# Reading a nanobody interface, edit by edit

The target is a DUF3892 domain-containing protein from Bacillota: MDPNKAIIQSVHYGDGGISAVQFQDGRVVDIANAIAMTEAGLIEDVNTGKNREGQKTLRSYPDGDPSNNLSNLPRF

The starting binder is a 121-residue nanobody: QWQLVESGGGLVQAGGSLRLSCTASGFTFSDDHMAWYRQTAGNEREWVAFILADGEAWYAKSVKGRFTISRDNAKNTVYLQMNSLKPEDTAVYYCATFLDDDDINDYLKYWGQGTPVTVSS

Folding the sequences together gives this model.
Amino acid sequence: MDPNKAIIQSVHYGDGGISAVQFQDGRVVDIANAIAMTEAGLIEDVNTGKNREGQKTLRSYPDGDPSNNLSNLPRF
Amino acid sequence: QWQLVESGGGLVQAGGSLRLSCTASGFTFSDDHMAWYRQTAGNEREWVAFILADGEAWYAKSVKGRFTISRDNAKNTVYLQMNSLKPEDTAVYYCATFLDDDDINDYLKYWGQGTPVTVSS
């Protein structure tokens, strides 16, 4: 765990998957901003990928701790 | 063509302040996110501060409360105000922008040349 990185506390799902994330400091960003922050290296335990339409998505690290996988986080 | 140019680095005593600037030319970054990174010899660049296009900012824990990122979109410039500087802040500081390049299916991270900062004890 990098103490300088932001940690996602919970996720919001819309019709096409995750639409927003909330960090442990309570701030919420939409999925587009979360992807940009992940590309900048700011967010712990996540990476980016692309769906079949070529759109960027947020993904858990493949070898990360299962307890912090995005699908296992509380929803808001 | 576009470029990022950092300035404002130098030598400062611990406890002092510096203000770094990064100016973009060849594009308007008012819709782009911007960040500052720093790098010491033999290490990877580390994130320092990040600012969304709308001005909301995030900071590395090691600099939170001491550094402030801000932007002036009219001047295509992002700033890093560094206060209460410590010898551990000694590094080459780089600004960066993040552009989505659909042609290679990846985000392109563009860097300036860097501006060196030395904090003496």

The target site centers on a helix bearing N33, A36, M37, E39 and A40, flanked by strand residues F23, R27, V29, K50 and K56 and loop residues N4 and L42. Numbering runs sequentially along each chain and follows no antibody scheme.

All structures and outcomes here are computed predictions, untested by experiment. Each step edits the current lead, meaning the best binder so far, beginning with the starting nanobody.

## Step 1: F50→S

Problem: Binder F50, in CDR2, rests against target M37, A40 and L42. Does F50→S leave binding intact?

Solution: No, predicted binding is severely impaired, and the variant cannot be placed reliably on the target. Serine is probably too small and polar to cover this hydrophobic patch. F50 stays.

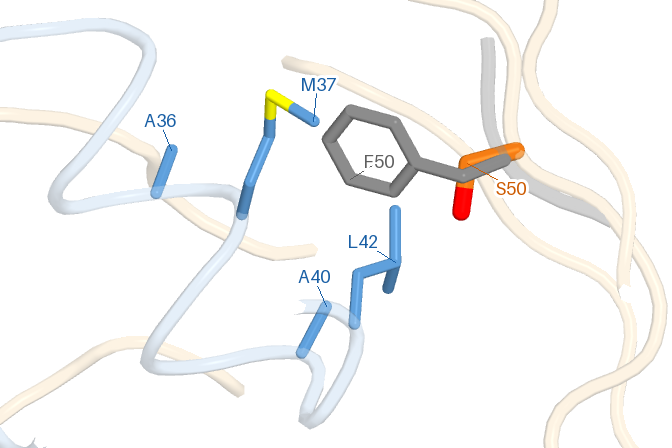
F50→S overlaid on the lead's pose, with the old side chain gray, the new one orange and target A36, M37, A40 and L42 blue. Only one of the repeated predictions is pictured each time, with dashes for its possible hydrogen bonds; a bond that most other predictions lack is treated as absent in the text.

## Step 2: L52→F/Y107→W

Problem: Binder L52 (CDR2) touches target N33, and binder Y107 (CDR3) touches target E39. What consequence does L52→F/Y107→W have?

Solution: Essentially none is predicted, so the lead stands. F52 adds target M37 and W107 adds target I35 and K56, but binder F50 loses M37 and binder E56 loses its salt bridge to target R27. Gains and losses may cancel.

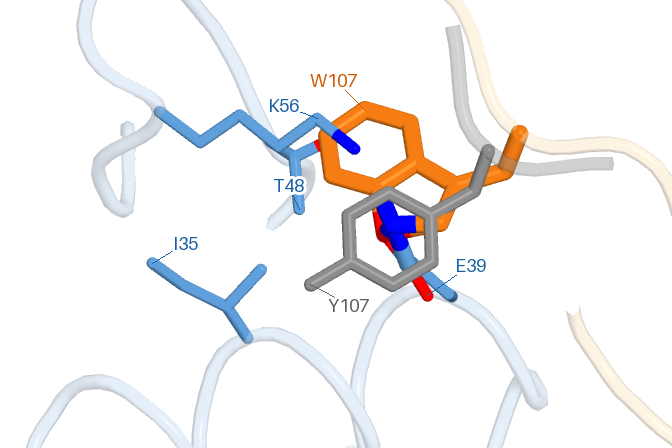
Y107→W with target I35, E39, T48 and K56.

## Step 3: F50→Y/N105→M

Problem: Binder F50 covers the hydrophobic patch, while N105 (CDR3) makes a backbone hydrogen bond with target K50. Is F50→Y/N105→M stronger, weaker or unchanged?

Solution: Much weaker in the model, and it is dropped. No dependable binding arrangement emerges. Burying tyrosine's hydroxyl may be costly, though the methionine could also contribute.

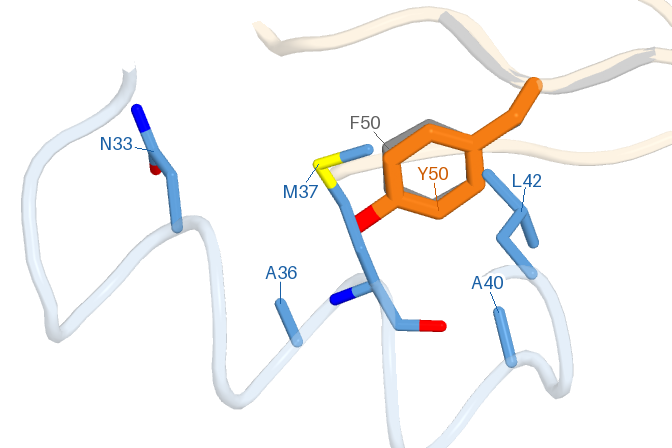
F50→Y overlaid on the lead's pose, near target M37, A40 and L42.

## Step 4: E56→Y/A57→Y

Problem: In CDR2, E56 forms a salt bridge and A57 a backbone hydrogen bond, both with target R27. Is E56→Y/A57→Y a gain or a loss?

Solution: A large predicted loss, leaving the lead unchanged. The complex is too uncertain to read contacts from, but removing the charge and adding two rings plausibly disrupts the pairing with R27.

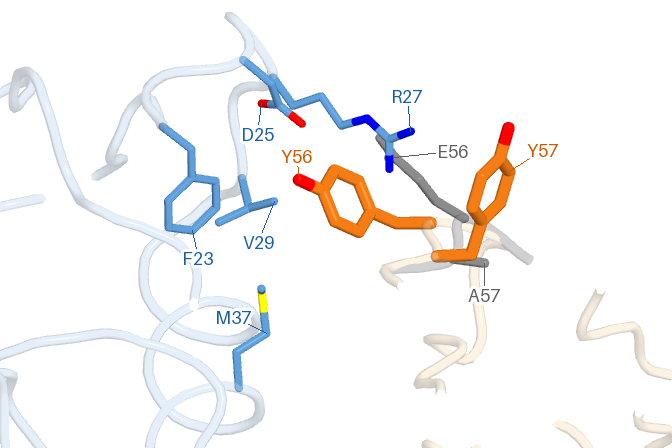
E56→Y/A57→Y with target F23, D25, R27, V29 and M37.

## Step 5: F50→V/D106→L

Problem: Binder F50 lies on the patch, and D106 (CDR3) sits near the similarly charged target E39. What does F50→V/D106→L do to affinity?

Solution: It sharply reduces predicted affinity and is set aside. The binder's position becomes uncertain. Any relief of charge repulsion may be outweighed by valine's shorter reach across the patch.

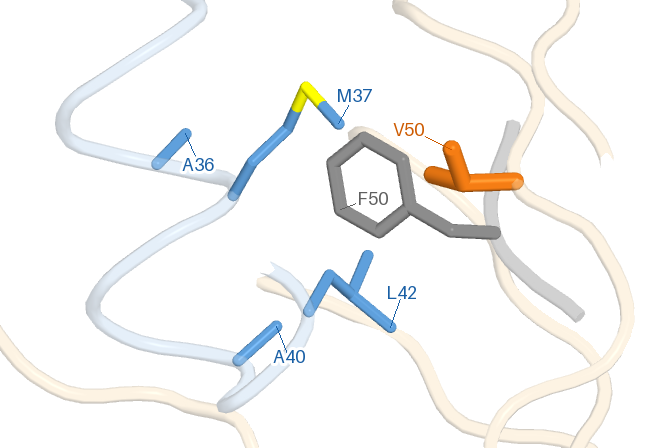
F50→V with target A36, M37, A40 and L42.

## Step 6: E56→W/A57→D

Problem: Binder E56 and A57 both engage target R27. Does E56→W/A57→D hold the target more tightly?

Solution: Seemingly not; its modelled grip loosens, and the lead stays. Without a trustworthy structure the reason is tentative, but an acid at 57 may be poorly placed to replace the salt bridge from 56.

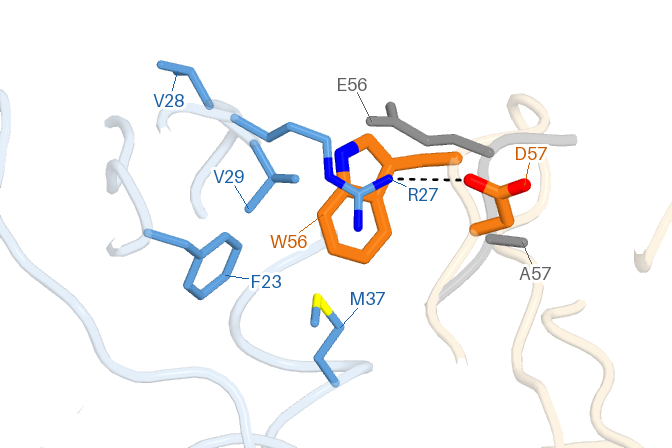
E56→W/A57→D with target F23, R27, V28, V29 and M37.

## Step 7: E56→D

Problem: Binder E56 pairs its negative charge with target R27. Does E56→D, which shortens the side chain by one carbon, leave binding intact?

Solution: Yes, predicted binding is essentially untouched. Aspartate keeps the salt bridge, suggesting that charge matters more than exact length. The current lead retains E56.

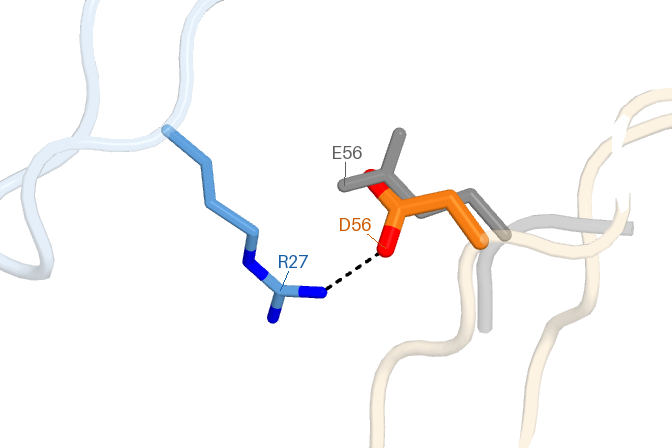
E56→D with target R27.

## Step 8: F50→V/N105→D

Problem: Binder F50 meets target M37, A40 and L42, and binder N105 meets target K50. What follows from F50→V/N105→D?

Solution: Computed binding becomes far weaker, and neither edit is kept. The model finds no convincing placement. Both variants carrying V50 fare badly, which points toward the missing ring, although neither isolates it.

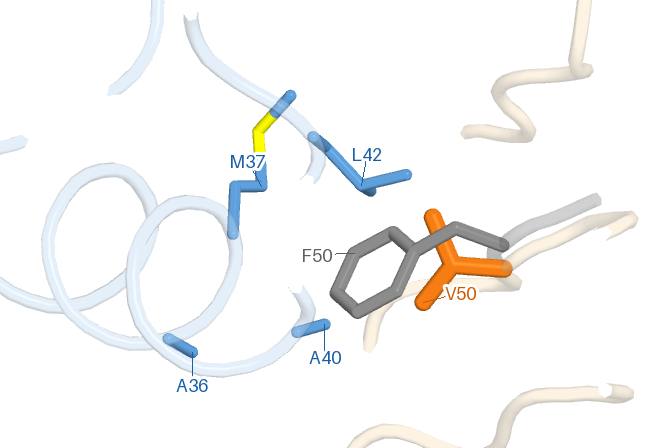
F50→V beside target A36, M37, A40 and L42.

## Step 9: A57→R/F98→W

Problem: Binder A57 bonds through its backbone to target R27, and F98 (CDR3) leans on target A40. Where does A57→R/F98→W belong: stronger, weaker or no change?

Solution: Far weaker, by prediction, so it is discarded. Its contacts cannot be assigned with confidence. The new arginine might repel R27, or tryptophan might crowd the target helix.

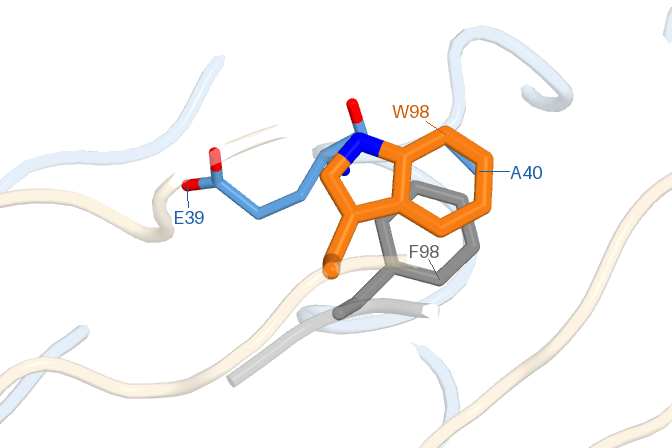
F98→W with target E39 and A40.

## Step 10: F50→Y/Y59→R

Problem: Binder F50 covers the patch, whereas Y59, also in CDR2, only grazes target N4. Would you call F50→Y/Y59→R a gain or a loss?

Solution: A heavy loss in the model, and the lead holds. No reliable complex results. As in step 3, the patch may reject a hydroxyl, but the second edit again clouds the cause.

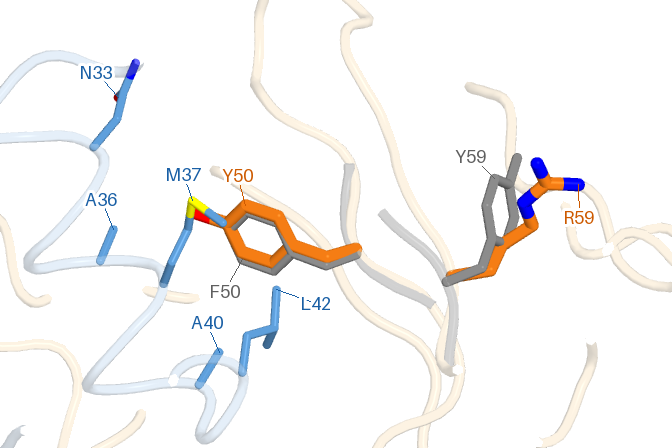
F50→Y/Y59→R overlaid on the lead's pose, near target N33, A36, M37, A40 and L42.

## Step 11: D32→A

Problem: Binder D32, in CDR1, has no lasting contact with the target. What does D32→A do to affinity?

Solution: It raises predicted affinity, and the variant becomes the current lead. Alanine makes no steady contact either, so contacts do not explain the gain. An effect on loop shape or overall charge is possible.

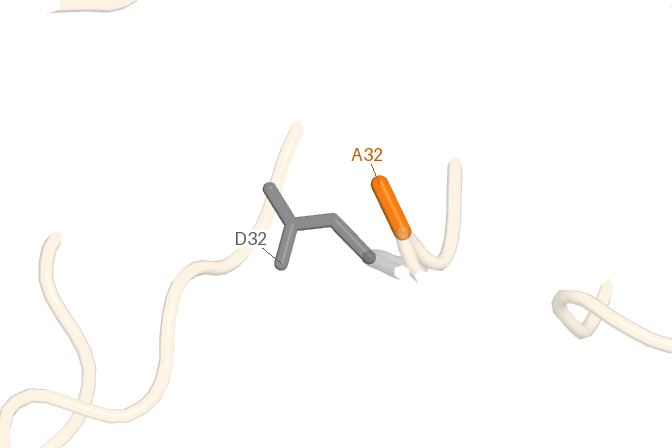
D32→A, with no target residue close enough to draw.

## Step 12: D100→Y

Problem: In the current lead, CDR3 residue D100 forms a salt bridge with target K56. Does D100→Y hold on more tightly?

Solution: Yes, according to the model, and the edit is carried forward. Tyrosine only brushes K56, but binder D106 now lies against target K50 and K56, while binder W58 loses target V29. The loop may settle in a way that repays the lost bridge.

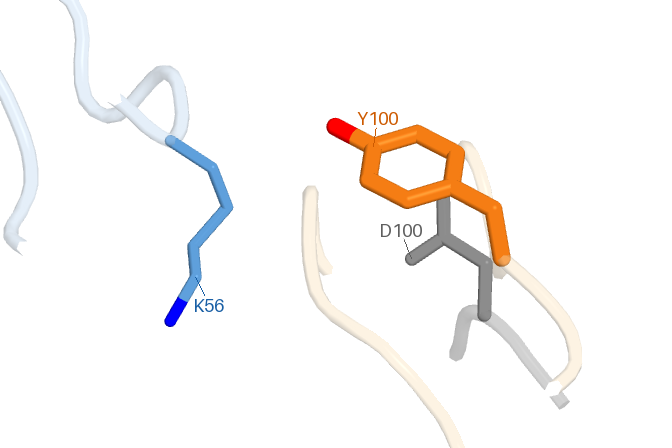
D100→Y with target K56.

## Step 13: N105→D/K109→E

Problem: Binder N105 now only skims target K50, E53, G54 and K56, while K109 (CDR3) forms a salt bridge with target E39. Does N105→D/K109→E preserve binding?

Solution: No, it impairs predicted binding and is dropped. D105 grazes K50 and G54, E109 loses steady contact, and binder I104 loses its backbone hydrogen bond to K50. Reversing the charge facing E39 plausibly hurts, but either edit could be responsible.

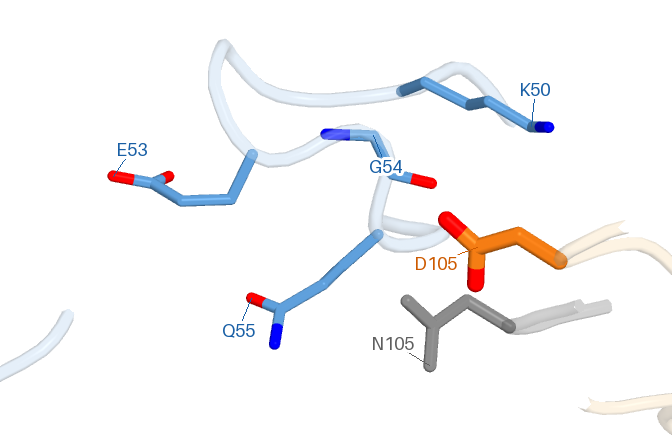
N105→D with target K50, E53, G54 and Q55.

## Step 14: L52→V

Problem: Binder L52 sits against N33 on the target helix. What consequence does L52→V have?

Solution: Modelled binding becomes weaker, so L52 stays. Valine hardly reaches N33, and other contacts shift, with binder W58 exchanging target L42 for V29. The position seems to need at least leucine's reach, which phenylalanine also offers in step 2.

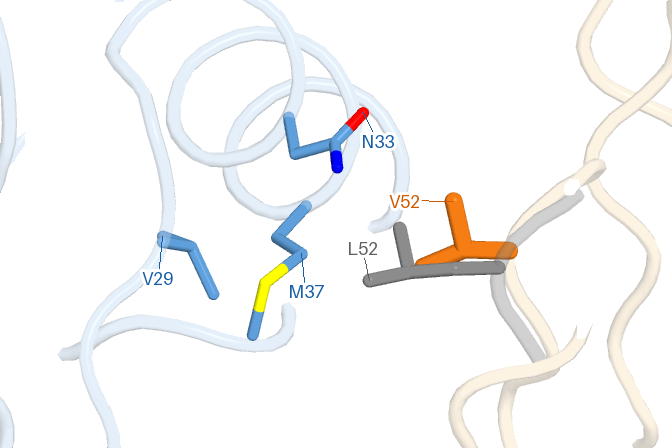
L52→V with target V29, N33 and M37.

## Step 15: N105→D

Problem: Binder N105 lightly contacts the target around K50 and E53. Is N105→D alone stronger, weaker or unchanged?

Solution: Weaker, the model predicts, and the lead stands. Aspartate makes only glancing contact with target G54, Q55 and K56, while binder I104 and D106 both lose target K50. Repulsion from target E53 or the binder's own acidic CDR3 may displace the loop.

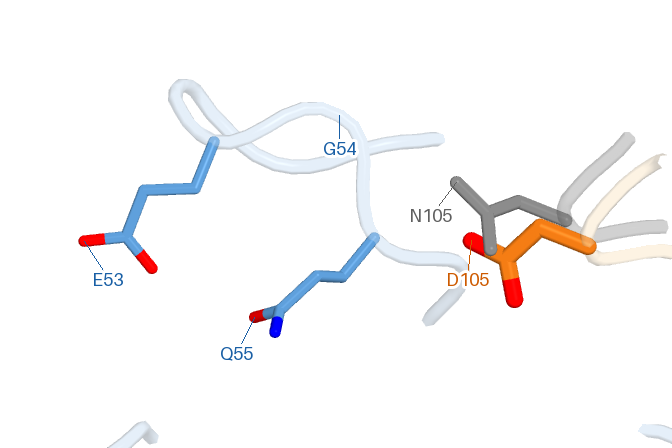
N105→D with target E53, G54 and Q55.

## Step 16: H33→Y/I104→E

Problem: Binder H33 (CDR1) touches target A36, and I104 (CDR3) makes a backbone hydrogen bond with target K50. Is H33→Y/I104→E a gain or a loss?

Solution: A large computed loss, so neither edit survives. Y33 keeps A36 and hydrogen-bonds to target N33, and E104 keeps the backbone bond. However, binder K109 loses target E39, and binder D106 loses K50. Disturbing CDR3 may outweigh the added bond.

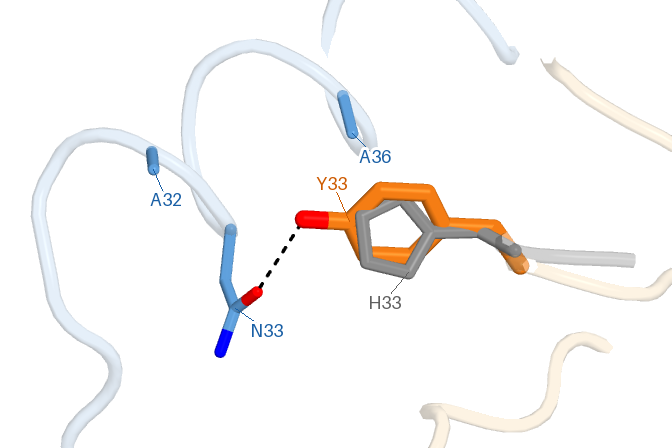
H33→Y with target A32, N33 and A36.

## Step 17: A57→P/N105→G

Problem: Binder A57 has its backbone bond to target R27, while N105 makes only faint contacts around target K50. What does A57→P/N105→G do to affinity?

Solution: It raises predicted affinity, and both edits join the current lead. P57 preserves the bond to R27, and G105 makes a backbone hydrogen bond with K50. Proline may stiffen CDR2, and glycine may let CDR3 turn closer, but their contributions cannot be separated.

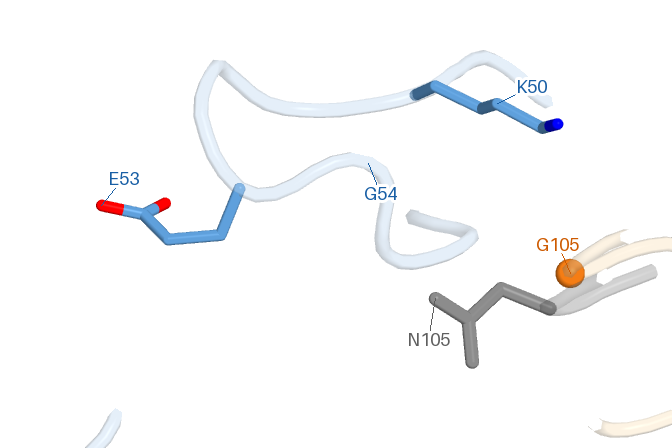
N105→G with target K50, E53 and G54.

## Step 18: Y107→W

Problem: Binder Y107 now nestles against target A36 and E39. Does Y107→W tighten the hold?

Solution: Seemingly not; the predicted grip loosens greatly, and Y107 stays. Tryptophan keeps only A36, while binder H33, F98 and D106 lose target A36, E39 and K50, respectively. The larger ring may dislodge its neighbors. The same edit is part of a neutral pair in step 2, so its cost appears to depend on the surrounding sequence.

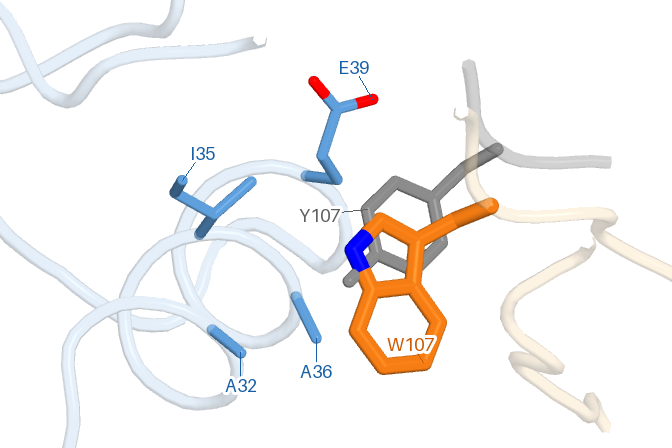
Y107→W with target A32, I35, A36 and E39.

## What this target wants

The best design in the series carries D32→A/A57→P/D100→Y/N105→G and is predicted to bind far better than the start: QWQLVESGGGLVQAGGSLRLSCTASGFTFSDAHMAWYRQTAGNEREWVAFILADGEPWYAKSVKGRFTISRDNAKNTVYLQMNSLKPEDTAVYYCATFLYDDDIGDYLKYWGQGTPVTVSS

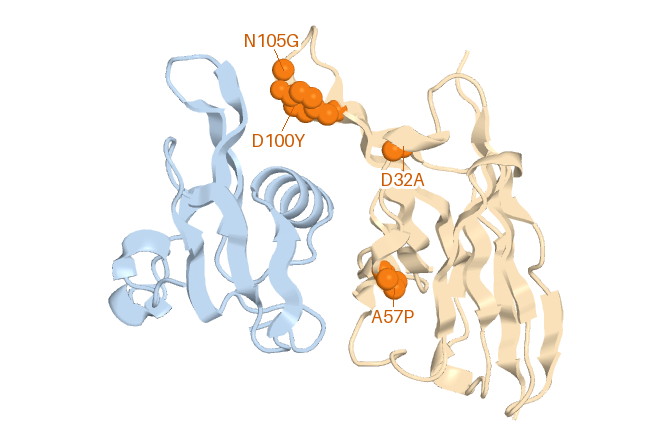
The final complex, with the target pale blue, the binder pale orange and side chains that differ from the start as orange spheres.

The predictions favor an aromatic core over target M37, A40 and L42. Binder F50 is central, since every variant replacing it fares far worse. Binder W47, W58 and F98 surround it, while framework Y37 hydrogen-bonds to the backbone of target A40, and framework K61 and S62 make backbone bonds with target N4. Nearby, the models prefer leucine's reach at binder position 52 and an acid at 56 facing target R27.

In CDR3, they favor backbone bonds from 104 and 105 to target K50, with binder Y107 and K109 against target E39. Glycine at 105 with proline at 57 does well, as do alanine at 32 and tyrosine at 100 in place of aspartates.

The predictions argue against shrinking binder 50 or 52, an acid at 105, and tryptophan at 107 in the final setting. Less certainly, because the evidence comes from paired edits, they also discourage a hydroxyl at 50, bulky or charged residues at 57, and acids at 104 or 109.